A nanobody against an Apple domain protein from Penicillium brevicompactum

The surface we are looking at belongs to an Apple domain-containing protein from Penicillium brevicompactum. It is built from strands and neighbouring loops, with aromatic, aliphatic and acidic side chains close together. Our binder is a nanobody, and numbering runs sequentially along each chain, not by an antibody scheme.

Here is the target: MPSIYASVFLATALALSGAQASSECYQSVHNSTMGFFSGAAFSFSYEVQTAADCLNWCGSLEKCQAWLYVGTECDLYRTAPLSVAEIPGFTLGACV

And here is the starting binder: EVQLVESGGGLVQAGGSLRLSCVASGITFSNSINAWYRQPPGNERDWVATIGKDFTATADSVKGRFTVSRDNAKNTLYLQMNSLEPEDTATYYCWDRKRRIWGQGTLVTVSS

Structure prediction before any mutation:
């Protein structure tokens, strides 16, 4: 007696949202680069483990246009940097 | 309490030189990143120069004319400004990154 059974596995695909923000500038990553800003960071943390985490944090906030990462410090900015310089240890997310 | 106090600004003729100083109290510069910014009248604040433990960086507009340095024993940041131009007229601000503070500024006026 052949038995045929159809196992229907409904996998809920979790669409990973959030990696694509409407603003592109924070996604432009510059290694070994520090940005210089006219104003203070509107938010910052000393407990951010990677530059990618800093980028993702900026991308989660509509007002974040740029970010600066060094060590475990992540600084978020509402504006593009005024200028940049090549400085080891810094990672910048911004249009330059 | 933490304070940054700039001095050395004034009126100077084009082609002249000035040295700005910024004295810190309540913090030490030796473990921080410090910078000079300037704000021309009626304009946004611009970055001038930055100094850290193992590096300096200077804006292209003033490279070769301005030099940032610091004396950690005196807890003092310096900006040597040579070959001054009227476009260098601004209020110059000292900045400490670690404490996220600014000084009150010192006015530099360069006459043609």
């Amino acid at each position: 007696m052949p038995s045929i059974y159809a196992s229907v596995f409904l996998a809920t695909a979790l669409a990973l949202s959030g990696a694509q923000a409407s603003s592109e500038c924070y996604q432009s990553v510059h290694n070994s680069t520090m940005g210089f800003f006219s104003g203070a960071a509107f938010s910052f943390s000393y407990e951010v483990q990677t530059a990618a985490d800093c980028l993702n944090w900026c991308g989660s906030l509509e007002k974040c246009q740029a970010w600066l990462y060094v060590g475990t410090e992540c600084d978020l900015y509402r504006t593009a940097p005024l200028s940049v310089a090549e400085i080891p240890g810094f990672t910048l997310g911004a249009c330059v | 309490e933490v304070q940054l106090v700039e001095s050395g600004g004034g009126l100077v003729q084009a082609g002249g030189s000035l040295r700005l100083s910024c004295v810190a109290s309540g913090i030490t510069f030796s473990n921080s990143i410090n910078a000079w910014y300037r704000q021309p009248p009626g304009n946004e604040r611009d970055w001038v120069a930055t100094i850290g433990k193992d590096f300096t960086a200077t804006a292209d507009s003033v490279k070769g004319r301005f030099t940032v340095s610091r004396d950690n024993a005196k807890n003092t940041l310096y900006l040597q400004m040579n070959s001054l131009e009227p476009e260098d007229t601004a209020t110059y601000y000292c900045w400490d990154r670690k404490r996220r503070i600014w000084g009150q500024g010192t006015l530099v006026t360069v006459s043609s």

Every structure and outcome you will meet is computed, and none is measured in an assay. Each design is compared with its parent, the best design up to that point.

1. We begin in CDR2 with F55→W, where the phenylalanine rests against target I87. Swap in tryptophan and we get a stronger predicted binder, which becomes the parent. W55 keeps I87 and reaches target M34, probably because the larger ring covers more nonpolar surface. Elsewhere, binder A57 meets target F36, and binder Y37 hydrogen-bonds to the backbone of target F37.

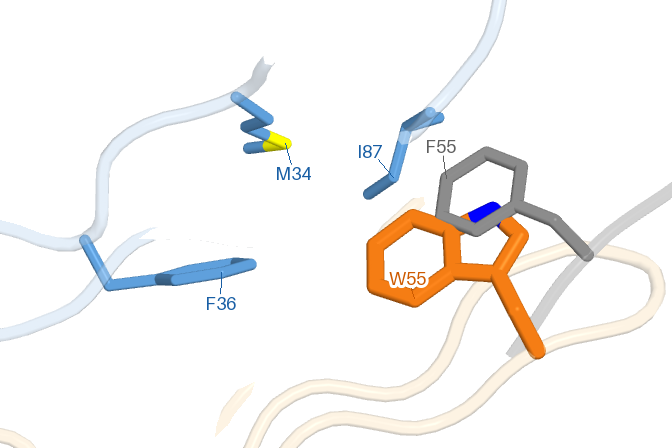
F55→W beside target M34, F36 and I87, with the old side chain gray, the new one orange and target residues blue. Each close-up shows one of several predicted models, with close polar atoms joined by dashes; the discussion ignores those that don't recur across predictions.

2. Now take I33→V, T50→N, W55→F and R100→D. On the target, I33 touches F90, T50 touches F36, and W55 touches M34 and I87. R100 lies against F44, hydrogen-bonds to Y46 and forms salt bridges with E73 and D75. As for this set, predicted binding ends up far worse. No reliable placement emerges. An aspartate facing two acids may be repelled, but any of the edits could contribute.

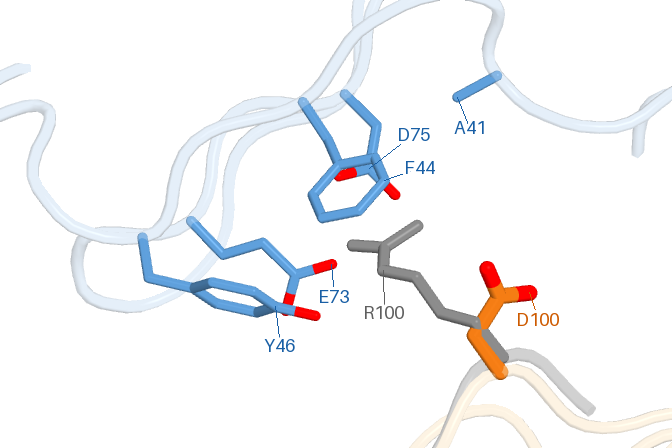
R100→D laid onto the parent's pose, near target F44, Y46, E73 and D75.

3. Next come N34→L, A57→V, R97→F and R100→H. Binder N34 has no steady partner, and A57 touches target F36. Both CDR3 arginines pair with target E73 and D75, and R97 also touches F90. With these edits, the binder is expected to bind far more avidly, and all four carry forward. F97 nestles among target M34, L68, V70 and F90, while H100 keeps F44 and hydrogen-bonds to E73. V57 stays on F36, and L34 still has no partner. Covering that nonpolar patch plausibly outweighs the lost salt bridges, though no edit is isolated here.

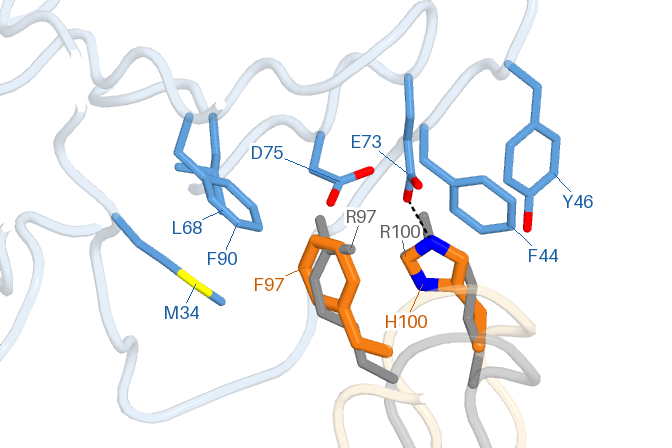
R97→F and R100→H among target M34, F44, Y46, L68, E73, D75 and F90.

4. F97→Y adds a hydroxyl to the ring lying against target M34, L68, V70 and F90. Predicted binding under this edit is severely impaired. Yet Y97 keeps all four partners, touches E73 and hydrogen-bonds to D75, while binder Y37 and V57 gain target S38 and A85. The contacts don't explain the loss, though partly burying polar groups may cost more than the bond repays.

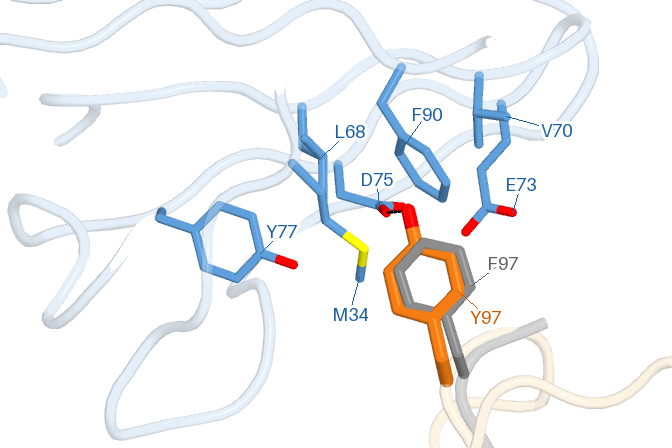
F97→Y with target M34, L68, V70, E73, D75 and F90.

5. T50→F enlarges a CDR2 residue that touches target F36. Basically, this pushes predicted binding downward. F50 reaches M34 as well as F36, but binder W55 leaves F36 for target F9, and binder T56 engages target V8 and F9. The bulky ring seems to rearrange the way CDR2 sits.

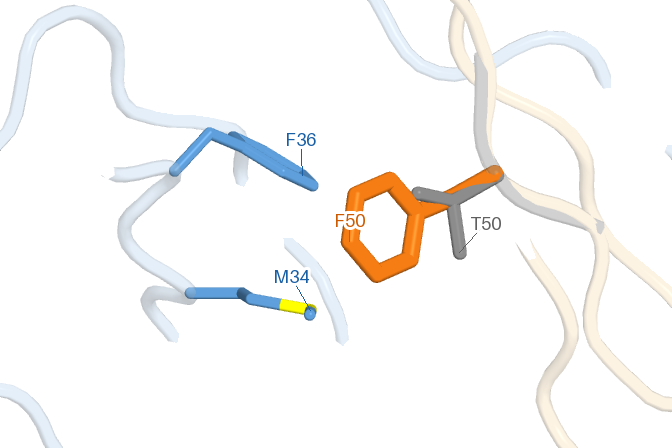
T50→F near target M34 and F36, with the parent laid onto the new pose.

6. F97→M puts a flexible chain where the ring meets target M34, L68, V70 and F90. Swap it in and the modelled binder ends up much weaker. M97 keeps only M34 and F90, and framework W47 loses target S83. Methionine is greasy, but apparently cannot cover the patch as a flat ring does.

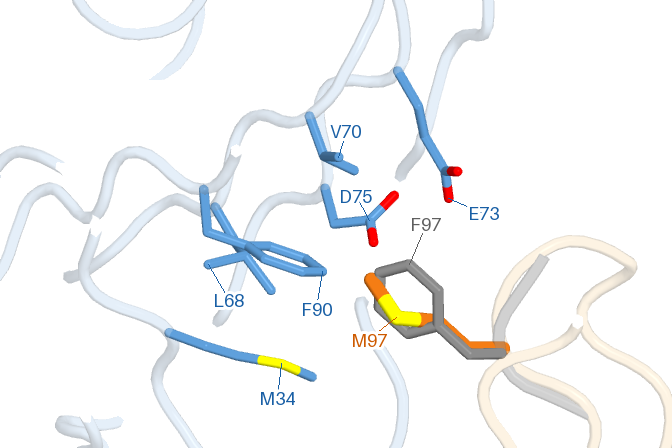
F97→M with target M34, L68, V70 and F90.

7. Here we combine V57→I, F97→W, K98→R and R99→F. V57 touches target F36, F97 occupies its nonpolar patch, K98 makes a backbone hydrogen bond to target Y46, and R99 only grazes Y46. As for this combination, the binder is predicted to bind worse. The old contacts persist, W97 adds target E73, and R98 adds a salt bridge to E73 and further contact with Y46. Tryptophan may crowd the site, but we cannot single it out.

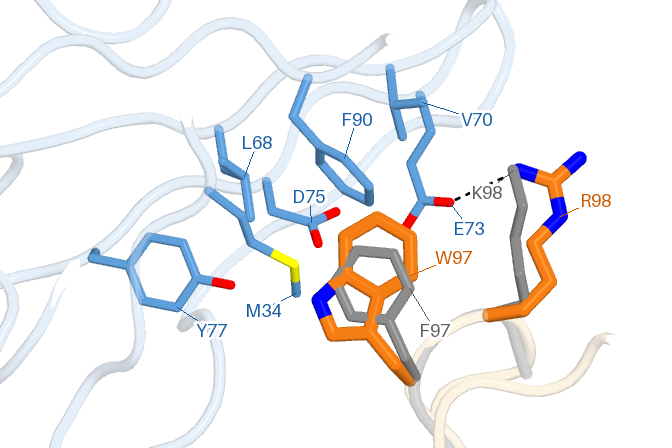
F97→W and K98→R with target M34, L68, V70, E73 and F90.

8. Consider W55→Y, V57→P, F97→Y and R99→G. W55 by now spans target M34, F36 and I87, V57 touches F36, F97 sits in its patch, and R99 brushes Y46. With these, the binder may well bind far less avidly, the prediction says. Its position on the target is uncertain. Tyrosine at 97 already fares badly alone, and proline and glycine could also disturb the loops.

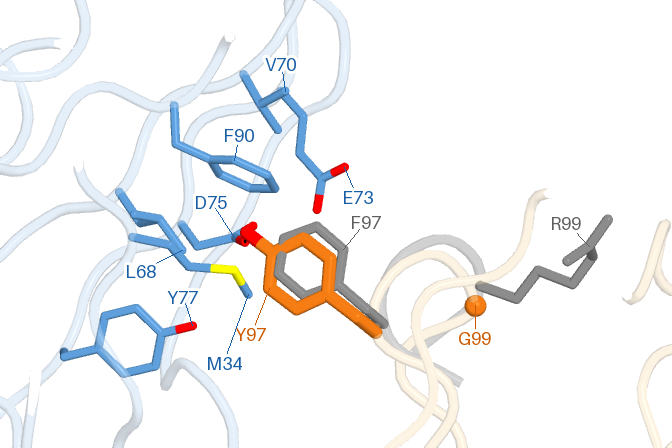
F97→Y and R99→G, with target M34, L68, V70, D75 and F90.

9. T50→S removes one methyl group from a residue touching target F36. Computed binding is greatly impaired. S50 still touches F36, so the contacts offer no explanation. Since phenylalanine also loses here, threonine's small, branched shape may be what fits.

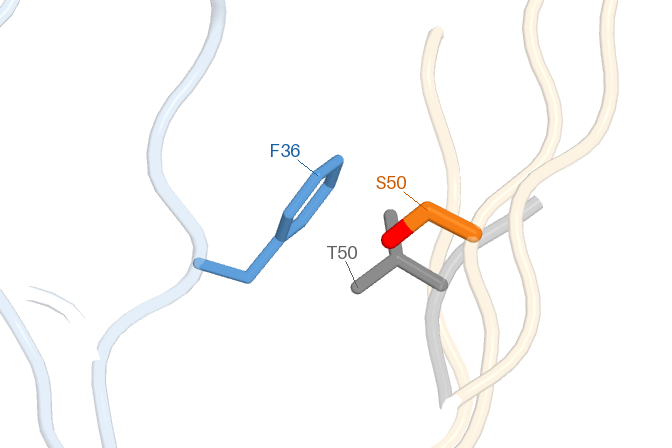
T50→S beside target F36.

10. F97→I offers a branched aliphatic chain in place of the ring on target M34, L68, V70 and F90. This sends predicted binding sharply downward. The binder has no dependable position, suggesting that hydrophobicity alone is not enough here.

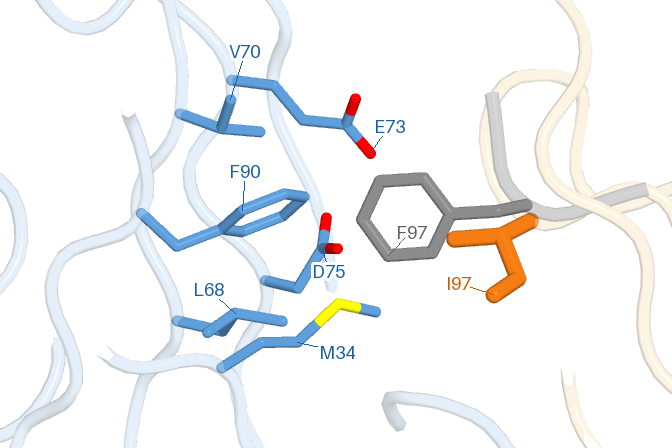
F97→I laid onto the parent's pose, with target M34, L68, V70 and F90.

11. Now try I33→S, V57→M, F97→K and R99→W. On the target, I33 touches F90, V57 touches F36, F97 covers its patch and R99 skims Y46. Swap these in and we expect a far weaker binder. K97 forms salt bridges with E73 and D75 but keeps only M34 from the patch, and S33 hardly reaches F90. M57 adds A85, W99 still skims Y46, and binder W47 trades S83 for S38. Lost nonpolar contact around target F90 is a likely contributor.

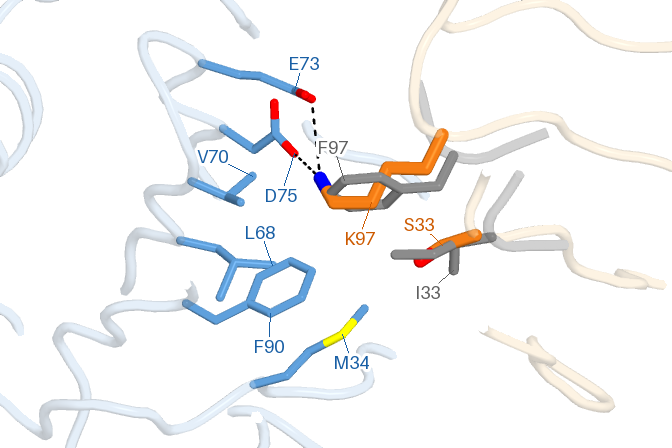
F97→K and I33→S with target M34, E73, D75 and F90.

12. I33→R brings a charge into CDR1, where isoleucine leans on target F90. Predicted binding ends up much worse. R33 keeps F90 and forms a salt bridge with E73, and binder W55 and W95 gain target F90 and A40. However, F97 loses target L68 and V70, and W47 loses S83. The long arginine appears to unseat the ring at 97.

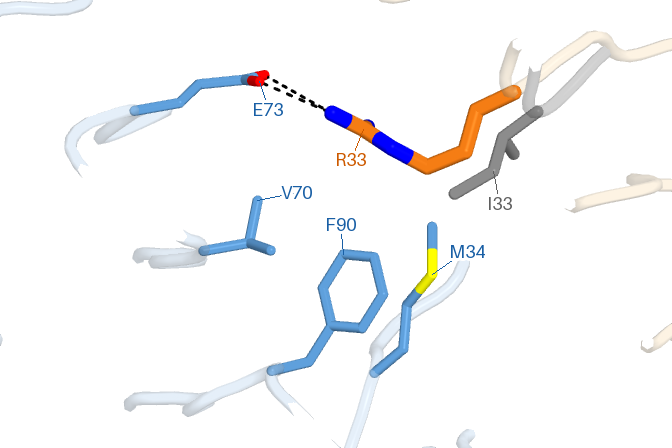
I33→R with target M34, V70, E73 and F90.

13. F97→V shrinks the side chain facing target M34, L68, V70 and F90. With valine, the binder is expected to bind far less avidly. No convincing complex forms, and valine is presumably too short to span those residues.

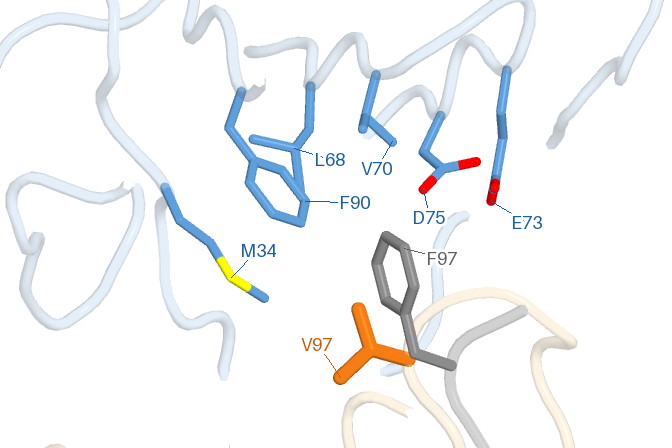
F97→V laid onto the parent's pose, with target M34, L68, V70 and F90.

14. F97→L presents that same patch with a longer aliphatic chain, branched further out. Modelled binding is badly impaired. Again the placement is unresolved, which points to a need for phenylalanine's breadth and flatness.

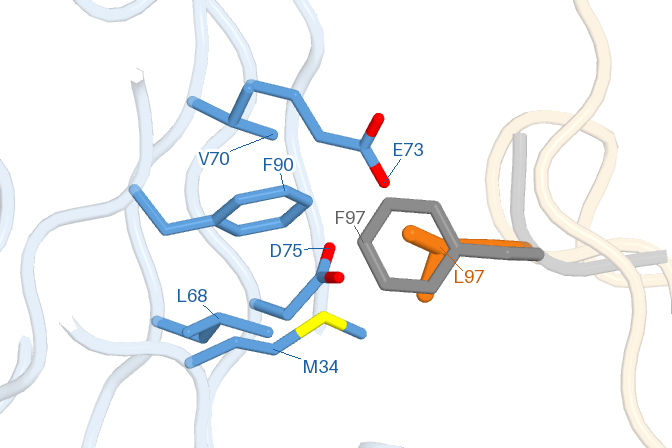
F97→L laid onto the parent's pose, with target M34, L68, V70 and F90.

15. K98→R changes a CDR3 residue whose only steady contact is a backbone hydrogen bond to target Y46. Basically, it pushes predicted binding upward, and this is our new parent. R98 keeps that bond, forms a salt bridge with target E73 and lies against E73 and V70, while F97 gives up V70. The broad guanidinium group probably engages the acid better than lysine can. So the loss in design 7 likely comes from its other edits.

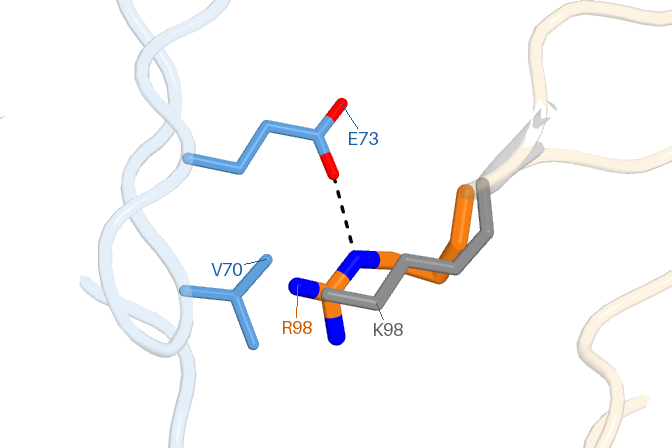
K98→R beside target V70 and E73.

16. Take K53→E, W55→F, T56→I and F97→R. K53 and T56 have no steady partners, W55 covers target M34, F36 and I87, and F97 touches M34, L68 and F90. Swap in all four and the predicted binder is far weaker. E53 and I56 stay out of contact, and F55 keeps only I87. R97 retains F90 and pairs with E73 and D75, R98 loses V70, and binder Y37 bonds to the target F37 backbone. The salt bridges seem poor compensation for so much lost packing.

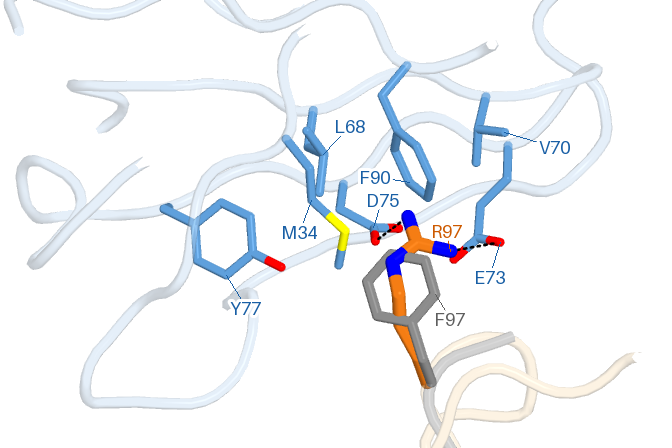
F97→R with target M34, L68, E73, D75 and F90.

17. R98→M removes the charge from a residue that pairs with target E73, touches V70 and bonds to Y46. As for this edit, computed binding ends up worse. M98 keeps the backbone bond and V70 but loses E73, which suggests that arginine's charged tip matters.

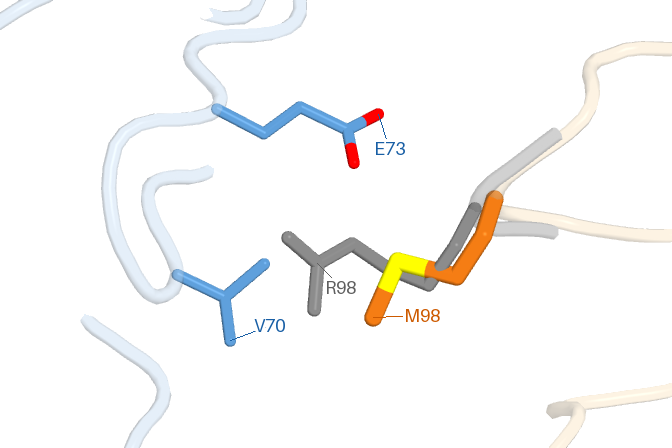
R98→M beside target V70 and E73.

18. Here the edits are I33→K, T50→K, F97→L and R99→Y. On the target, I33 touches F90, T50 touches F36, F97 meets M34, L68 and F90, and R99 only brushes Y46. With this set, the binder is predicted to bind far less avidly. It cannot be placed with confidence. Leucine at 97 already does poorly alone, and two lysines facing aromatic rings may add to the cost.

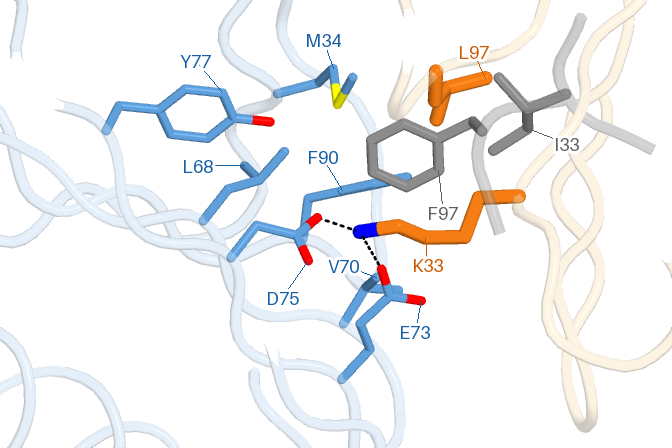
F97→L and I33→K with target M34, L68, V70, E73 and F90.

The best overall is design 15, which carries N34→L, F55→W, A57→V, R97→F, K98→R and R100→H. It is predicted to bind far better than the start, with a confidently modelled interface.

Here is its sequence: EVQLVESGGGLVQAGGSLRLSCVASGITFSNSILAWYRQPPGNERDWVATIGKDWTVTADSVKGRFTVSRDNAKNTLYLQMNSLEPEDTATYYCWDFRRHIWGQGTLVTVSS

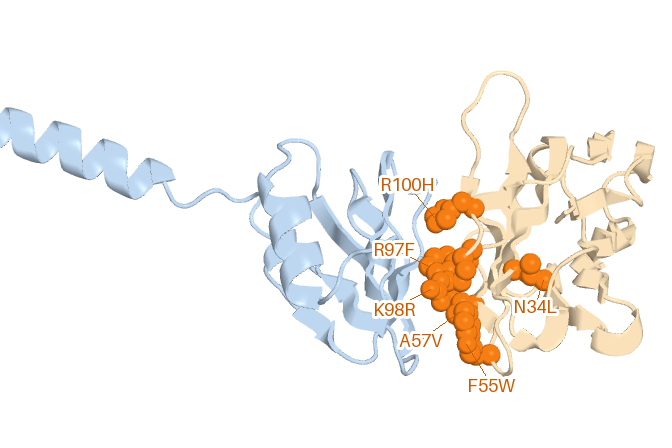
The final complex, with the target pale blue, the binder pale orange and side chains that differ from the start as orange spheres.

So what does this target want? The predictions favor nonpolar cover for its hydrophobic surface, above all phenylalanine at binder position 97 against target M34, L68 and F90. Tryptophan at 55 spans target M34, F36 and I87, and isoleucine at 33 rests on F90. Binder T50, V57 and framework W47 gather around target F36, with W47 also touching S83 and sharing a backbone hydrogen bond with S38.

For target E73, the predictions favor a salt bridge from arginine at 98. Histidine at 100 also bonds to E73 and lies against target F44 and Y46, though its own contribution, like those of binder V57 and L34, is never isolated. Avoid aliphatic substitutes or tyrosine at 97, arginine at 33, and either serine or a bulky ring at 50. Above all, the models argue against buying a salt bridge at the price of the packing around binder F97.